Designing a nanobody against an Aureispira tetratricopeptide repeat protein

The target is a tetratricopeptide repeat protein from Aureispira, or possibly one domain of it: MNMKDDYPGDEVFDRIEELCDRGDAYMDEGKYRPALKRFWKAFDLLPAPKTQYPAGTWLLVCIGDINFQVQNYKGGVENLNKAKAFPEGAGNPFLHFRLAQCYFELDEKEAARTEFEQAFKVDGAAIFDDEDPKYWAFFQQKQ

The starting binder is a nanobody of 113 residues: DVQLQASGGGSVQAGGSLRLSCVASQNSAWPFWNGWYRQVPGSQRERVALIEMWWEDVAGSVEGRFTISRDNAKNSIYLQMNNLKPEDSAVYYCRAHRPQAYWGQGTQVTVSS

Backbone model:
Amino acid sequence: MNMKDDYPGDEVFDRIEELCDRGDAYMDEGKYRPALKRFWKAFDLLPAPKTQYPAGTWLLVCIGDINFQVQNYKGGVENLNKAKAFPEGAGNPFLHFRLAQCYFELDEKEAARTEFEQAFKVDGAAIFDDEDPKYWAFFQQKQ
Amino acid sequence: DVQLQASGGGSVQAGGSLRLSCVASQNSAWPFWNGWYRQVPGSQRERVALIEMWWEDVAGSVEGRFTISRDNAKNSIYLQMNNLKPEDSAVYYCRAHRPQAYWGQGTQVTVSS
């Protein structure tokens, strides 16, 4: 099904890509605040209602991942949950995995387990590879 | 980190066809796919085809000749390239997010007259 409304147009998408390239460069330099500013600016370029656009999904997931990386776990929970309402958001294993990690670090263990289960349902044990072993150890525990 | 492996390039005469494939690594199934881009030496990389969950689109210069598709079970996207022209010669790159944008290593397409 082709949903023209799911595409913000070449001009807007080109600007989003340019901003994301700049944000990525800041990430490579370890400059998280300038990076976040670029990703939020890219998100703000989406026409209303923003929830129609898959670009909104991966922008919010990127922002939530940066929130996790800088230990702003509450920000990560907020933005990753928001991404669930965007196309391809709910059910995406990376989204659920990072959300689970944020909940875990906030000591919200029941929420963390729920989100890890969603990620595991899609990617299996492999999604835990290359992550802190504490998340896999937690997930393997019985409730 | 997710790695993207692009393949399927090669040499073909004008009018020919090629099918490009891009597979994401087993450790990072279901990246947020963007699509395919191409770059001719000395030029900026240009978007050729976009794919999102519910829609696809291709650049006007390849409309009717190229088709993008995805296979989530194989964690892959494809670019079917028909009626190739010499101006389609380029290195083709796949792109996705997880969470930053990242690229495949490229696959060369060469179309001779």
């Amino acid at each position: 099904m082709n949903m023209k409304d799911d595409y913000p147009g070449d001009e807007v998408f080109d600007r989003i890509e340019e901003l994301c390239d700049r944000g990525d460069a800041y990430m490579d330099e370890g400059k998280y605040r300038p990076a976040l500013k670029r990703f939020w600016k890219a998100f703000d370029l989406l026409p209303a209602p923003k929830t129609q656009y898959p670009a909104g999904t991966w922008l919010l997931v990127c922002i939530g991942d940066i929130n996790f990386q800088v230990q702003n776990y509450k920000g990560g929970v907020e933005n990753l949950n928001k991404a669930k309402a965007f196309p391809e958001g709910a059910g995406n294993p990376f989204l659920h995995f990072r959300l689970a990690q944020c909940y875990f670090e906030l000591d919200e263990k029941e929420a963390a387990r729920t989100e890890f289960e969603q990620a595991f349902k899609v990617d299996g044990a492999a999604i835990f590879d290359d992550e802190d072993p504490k998340y896999w150890a937690f997930f393997q525990q019985k409730q | 980190d997710v790695q993207l492996q692009a393949s399927g390039g090669g040499s073909v005469q004008a009018g020919g066809s090629l099918r490009l494939s891009c597979v994401a690594s087993q450790n990072s199934a279901w990246p947020f796919w963007n699509g395919w881009y191409r770059q001719v030496p000395g030029s900026q990389r240009e978007r050729v085809a976009l794919i999102e969950m519910w829609w696809e689109d291709v650049a006007g210069s390849v409309e009717g000749r190229f088709t993008i598709s995805r296979d989530n079970a194989k964690n892959s996207i494809y670019l079917q390239m028909n009626n190739l022209k010499p101006e389609d010669s380029a290195v083709y790159y796949c792109r996705a997010h997880r969470p930053q944008a990242y690229w495949g290593q490229g696959t060369q397409v060469t179309v001779s007259s």

The site is mostly helical. It combines an acidic stretch of the target (Asp10, Asp14, Glu17, Asp21, Asp24, Asp28) with largely nonpolar residues such as Tyr7, Phe13, Pro54, Trp58, Val61 and Phe94. Numbering runs sequentially along each chain, without an antibody scheme. All structures and outcomes here are computed predictions rather than measurements.

Trial 1 scores His97Val, in the binder's CDR3, and the predicted effect is inconsequential. The starting design has no reliable pose on the target and neither does the variant, so there are no contacts to compare.

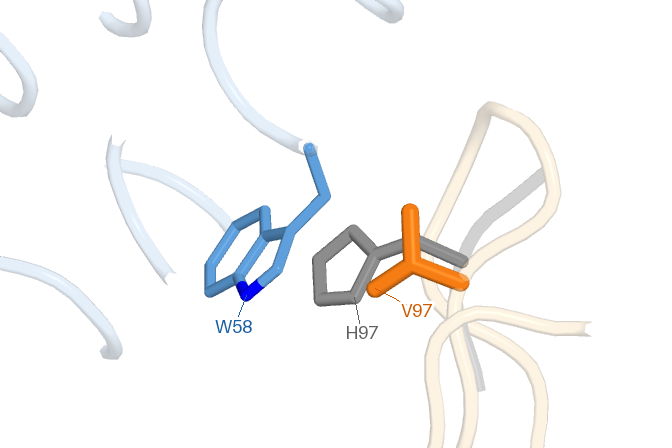
His97Val near target Trp58, with the old side chain gray, the new one orange and target residues blue. In every panel, a dashed line is a polar contact in that particular model; a bond that most other predictions lack is treated as absent in the text.

With Ala101Met, also in CDR3, the binder of trial 2 is predicted to grip the target about the same. The longer side chain leaves its placement just as uncertain.

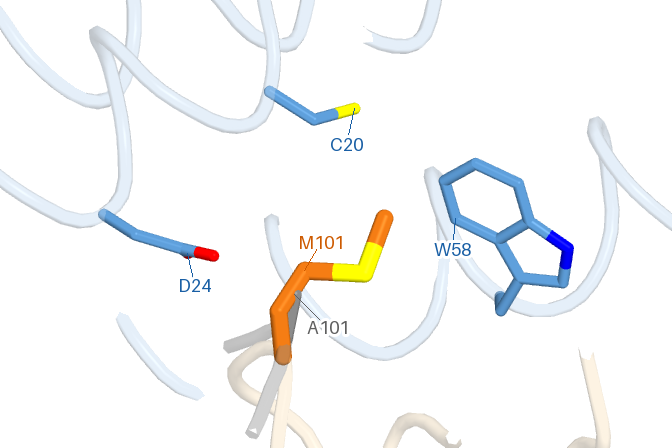
Ala101Met with target Cys20, Asp24 and Trp58.

In trial 3, Arg98Val looks like neither a better nor a worse binder in the model. Removing this CDR3 charge does not settle the pose, and the starting sequence remains the best design so far.

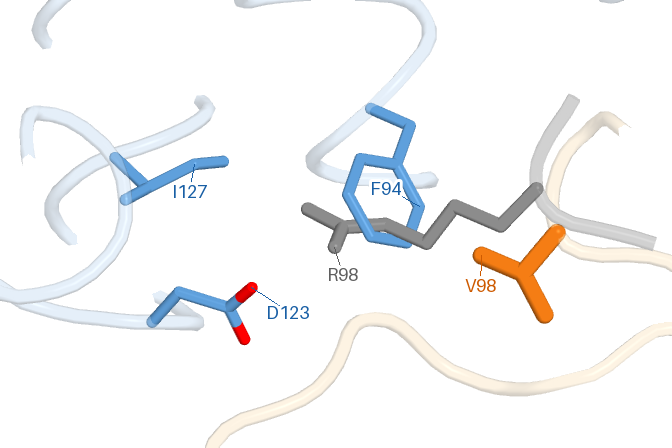
Arg98Val with target Phe94, Asp123 and Ile127.

Trial 4 makes Met53Ala in CDR2, by the model's reckoning a stronger binder. A definite pose emerges, with Ala53 against target Pro54 and Glu88. Methionine may have been too bulky to let the loop approach. The swap is kept.

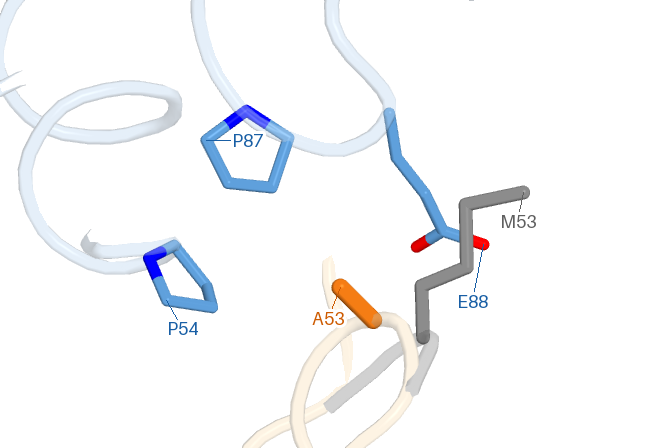
Met53Ala with target Pro54, Pro87 and Glu88.

Trial 5 scores Trp30Arg with Ala101Glu, and the predicted verdict is strongly detrimental. Beforehand, CDR1's Trp30 rests on target Pro93 and makes a backbone hydrogen bond to target Asn92, while Ala101 makes one to target Asp24. Afterwards the binder cannot be placed reliably. Glutamate beside that aspartate could be repelled, but the swaps cannot be judged separately.

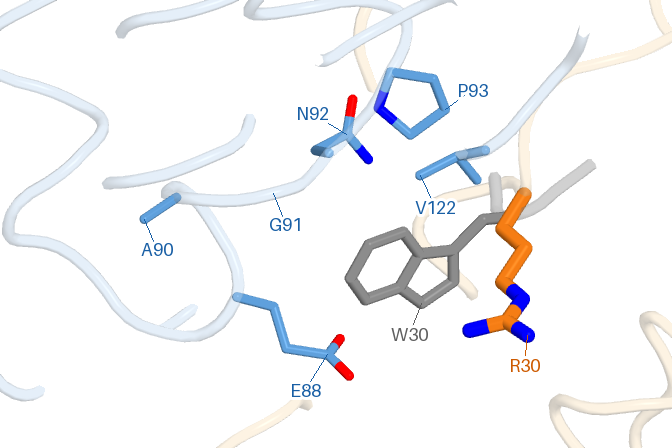
Trp30Arg laid onto the earlier pose, with target Glu88, Asn92 and Pro93.

With Glu52Asp and Arg95Tyr, in trial 6, the binder is expected to grip far worse. CDR2's Glu52 had touched target Phe13 and Pro54 and hydrogen-bonded to target Trp58, and CDR3's Arg95 had formed salt bridges with target Glu17 and Asp21. The pose is now uncertain. Tyrosine cannot replace those charge pairs, though shortening residue 52 may also matter.

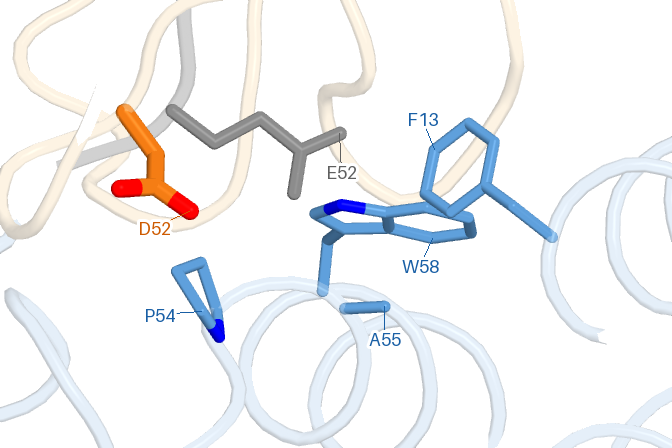
Glu52Asp laid onto the earlier pose, with target Phe13, Pro54 and Trp58.

In trial 7, Glu52Trp looks like a worse binder in the prediction than the best design so far. Glutamate's contacts give way to an unresolved pose, perhaps because an indole ring is too large for the space by target Phe13, Pro54 and Trp58.

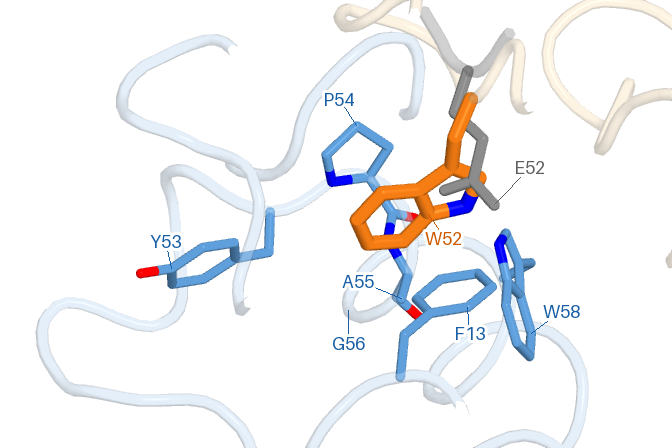
Glu52Trp laid onto the earlier pose, with target Phe13, Pro54 and Trp58.

Trial 8 makes Pro99Ile in CDR3, which the model reckons a much weaker binder. Proline lies against target Val61, Cys62, Asp65 and Phe94, whereas the variant finds no dependable placement. Isoleucine is also nonpolar, so proline's shape or its restraint of the backbone probably matters.

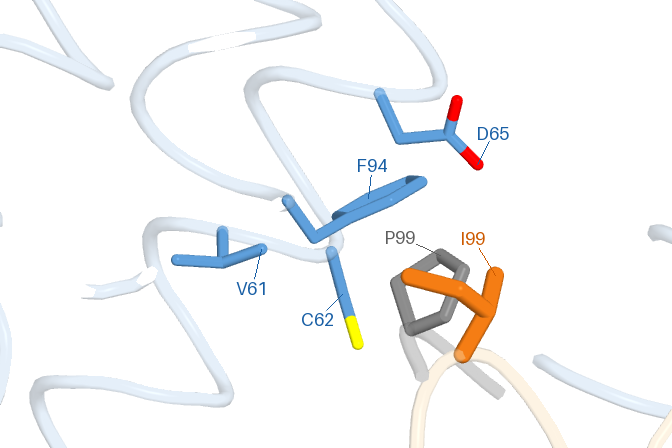
Pro99Ile with target Val61, Cys62, Asp65 and Phe94.

Trial 9 scores Ala101His, and the computed verdict is strongly detrimental. Alanine's contact is a backbone hydrogen bond to target Asp24, which histidine could also make, yet the pose becomes unreliable. Crowding is possible, but the contacts do not explain the loss.

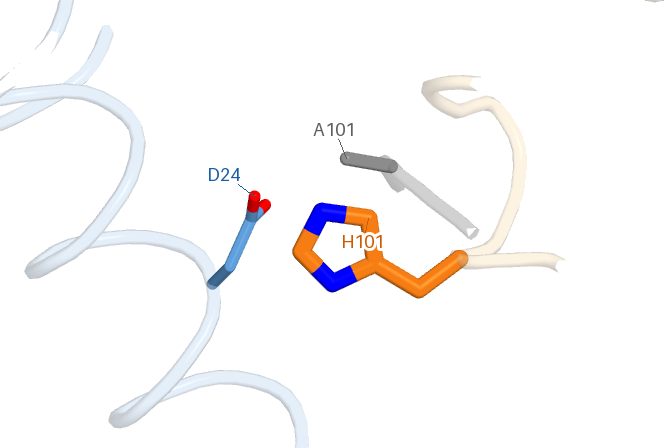
Ala101His with target Asp24.

With Asp57Val in CDR2, the binder of trial 10 is predicted to grip better. Aspartate sat close to the like charge of target Asp10, while valine lies against target Tyr7. Trading repulsion for nonpolar contact seems to outweigh the contacts lost elsewhere, those of binder Glu52, Ala53 and Trp54 with target Phe13, Pro54 and Pro87 respectively. The swap is carried forward.

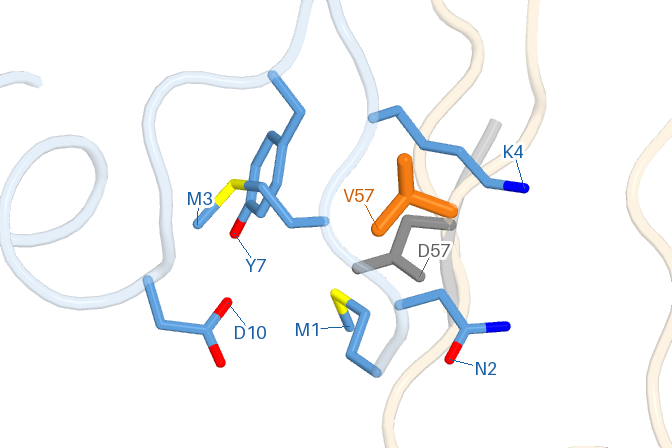
Asp57Val with target Tyr7 and Asp10.

In trial 11, Trp30Asp with Gln100Arg looks like a better binder in the model. In CDR3, Arg100 retains glutamine's contacts with target Asp24 and Met27, and where glutamine hydrogen-bonded to target Asp28, it forms salt bridges with both aspartates. Asp30 preserves tryptophan's contacts with target Asn92 and Pro93, though it sits near the like charge of target Asp123. Elsewhere, Glu52 regains target Phe13, Ala53 and Trp55 meet target Pro54, and Ala101 loses its hydrogen bond. The salt bridges are a plausible cause, but neither swap is tested alone. Both are kept.

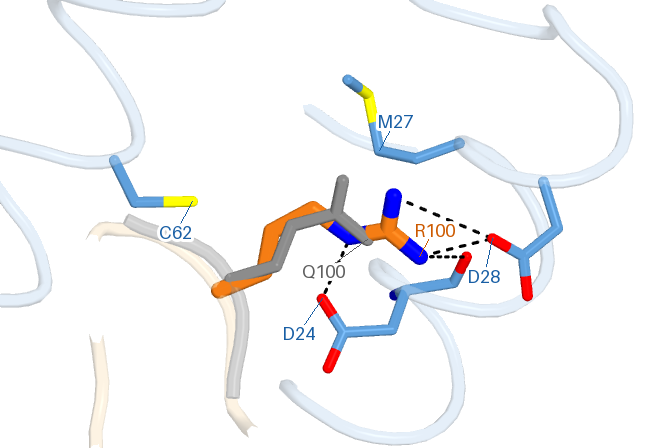
Gln100Arg with target Asp24, Met27 and Asp28.

Trial 12 makes Glu52Ile, by the model's reckoning a stronger binder than the best design so far. Isoleucine gives up target Phe13 and the hydrogen bond to target Trp58, and sits against target Pro54 and Ala55. Nearby, binder Trp54 reaches target Pro54, and binder Trp55 gains target Phe13 and a hydrogen bond to target Asp6, although Asp30 leaves target Pro93. A medium-sized nonpolar residue seems to seat CDR2 better. The swap is kept.

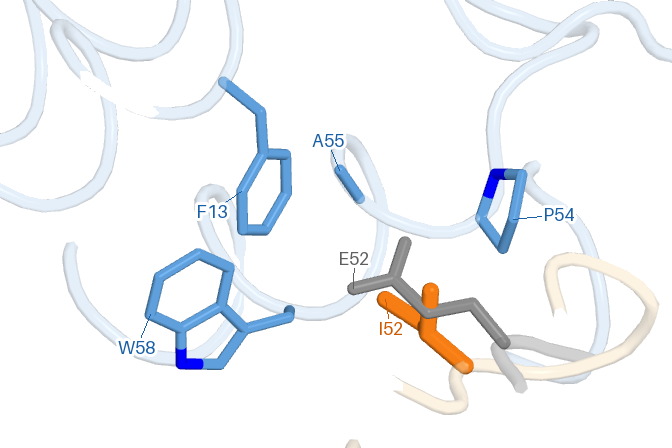
Glu52Ile with target Phe13, Pro54, Ala55 and Trp58.

Trial 13 scores Arg98Gly, and the predicted effect is strongly detrimental. Arginine only grazes target Phe94, and glycine gains a backbone hydrogen bond to target Trp58, so the local contacts do not explain it. Despite some added packing by Asp30 and Arg95, binder Trp55 loses target Pro8, Phe13 and Tyr53, and Asp30 nears target Asp123. Glycine may loosen CDR3 and shift the whole binder.

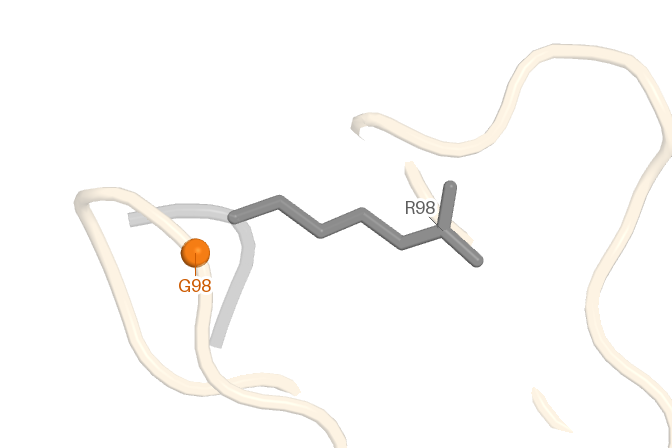
Arg98Gly, with no target residue close enough to draw.

With Trp33Phe in CDR1, the binder of trial 14 is expected to grip far worse. Tryptophan lies against target Phe13 and Trp58, while phenylalanine holds no lasting contact. The smaller ring presumably cannot reach them, and Asp30's return to target Pro93 does not compensate.

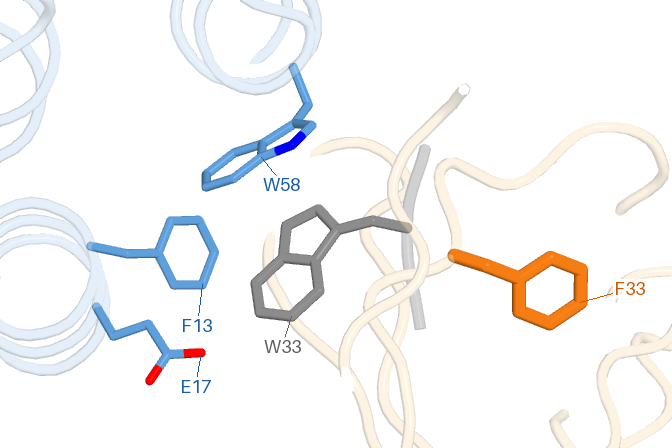
Trp33Phe with target Phe13, Glu17 and Trp58.

In trial 15, Pro99Leu looks like a worse binder in the prediction. Leucine keeps target Val61 and Cys62 and adds target Asp65, but loses target Phe94 and the backbone hydrogen bond that proline now makes to target Trp58. This again suggests that proline shapes the loop.

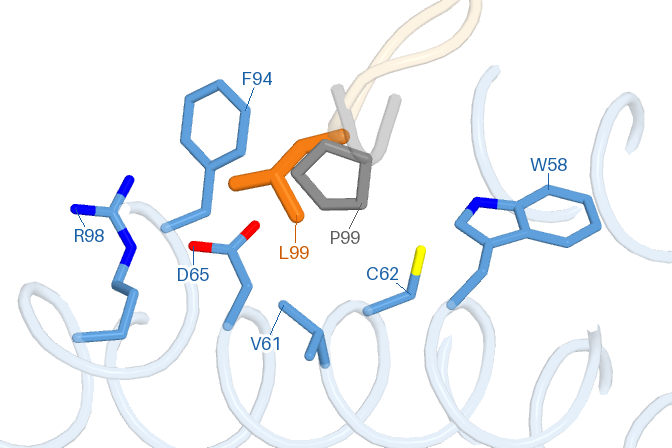
Pro99Leu with target Trp58, Val61, Cys62, Asp65 and Phe94.

Trial 16 makes Pro99Arg, which the model reckons a much weaker binder. Arginine keeps target Phe94 and forms a salt bridge with target Glu131, but approaches the target's own positive Arg98 and abandons target Trp58, Val61 and Cys62. Binder Trp54 and Trp55 also lose their hydrogen bonds to target Asp6. A new charge pair apparently cannot replace proline's fit.

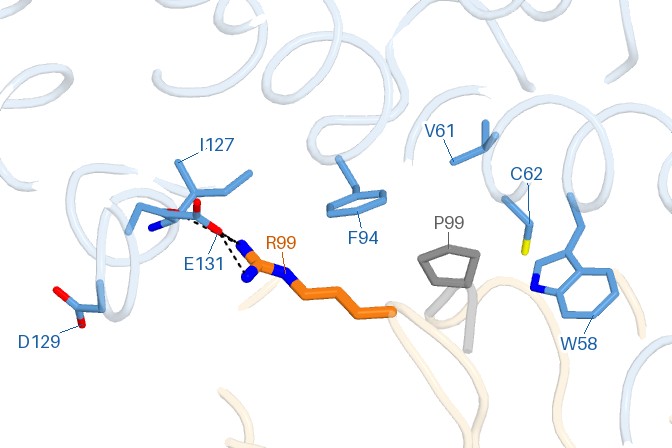
Pro99Arg with target Trp58, Val61, Phe94 and Glu131.

Trial 17 scores Trp33Ile, and the computed verdict is strongly detrimental. Without tryptophan against target Phe13 and Trp58, the pose is uncertain. Like the phenylalanine result, this suggests that nonpolar character is not enough without the indole's breadth.

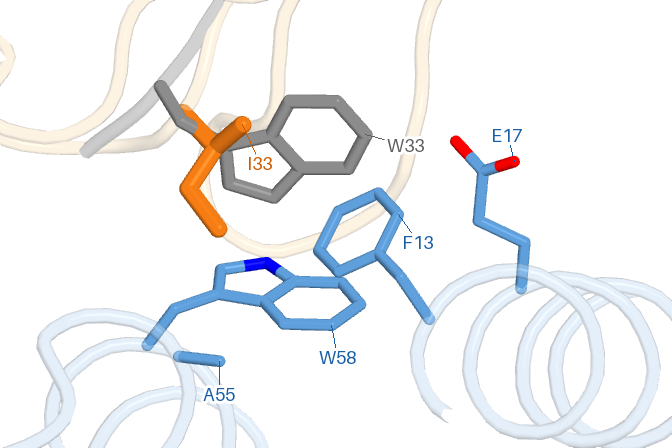
Trp33Ile with target Phe13, Glu17, Ala55 and Trp58.

With Arg95His and Arg98Phe, in trial 18, the binder is predicted to grip far worse. Neither new residue stays in contact with the target, the salt bridges to target Glu17 and Asp21 vanish, and binder Trp55 loses target Phe13, Tyr53 and Ala55. Removing two positive charges probably suits this acidic target poorly, though each swap's share is unknown.

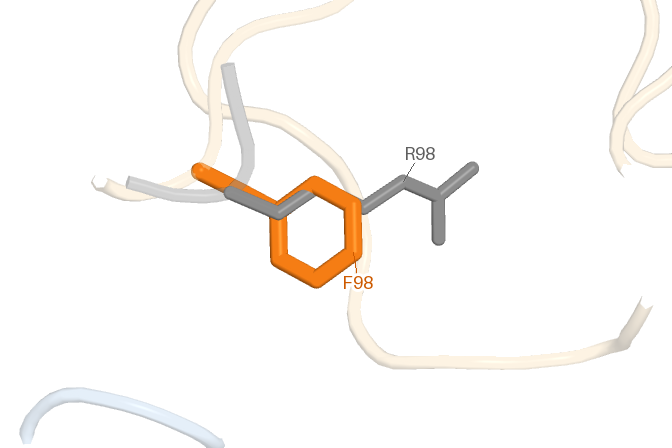
Arg98Phe, with no target residue close enough to draw.

The best design overall comes from trial 12. It carries Trp30Asp, Glu52Ile, Met53Ala, Asp57Val and Gln100Arg, has a confidently modelled interface, and is predicted to bind far better than the start.

Its sequence is: DVQLQASGGGSVQAGGSLRLSCVASQNSADPFWNGWYRQVPGSQRERVALIIAWWEVVAGSVEGRFTISRDNAKNSIYLQMNNLKPEDSAVYYCRAHRPRAYWGQGTQVTVSS

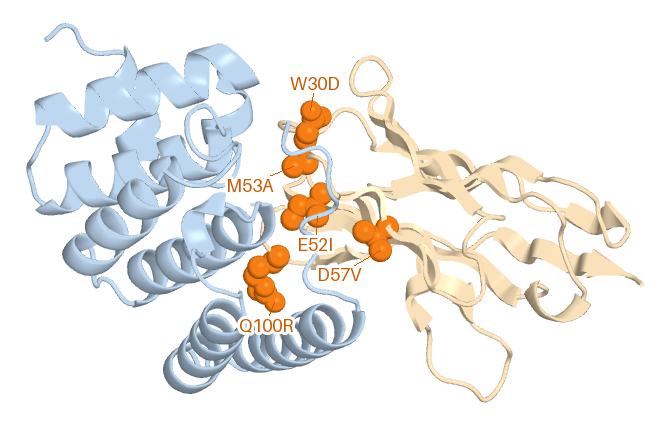
The final complex, with the target pale blue, the binder pale orange and the changed side chains as orange spheres.

The predictions favor positive charge facing the target's acidic stretch. Binder Arg47, in the framework, pairs with target Asp10, Asp14 and Glu17, Arg95 with target Glu17 and Asp21, and Arg100 with target Asp24 and Asp28. Binder Tyr37 adds a hydrogen bond to target Glu17. None of these positions is tested alone.

On the nonpolar surface, the predictions favor a close match in size and shape: a broad tryptophan at binder position 33, a rigid proline at 99, a small alanine at 53, and moderate nonpolar side chains at 52 and 57. Binder Phe32 and His97 help cover target Trp58, while binder Leu50, Trp54 and Trp55 cover the area around target Tyr7, Phe13 and Pro54.

They disfavor an acid at binder position 57, tryptophan at 52, methionine at 53, histidine at 101, smaller residues at 33 and every replacement tried for Pro99. They also disfavor glycine at 98, even though the arginine there makes almost no contact with the target.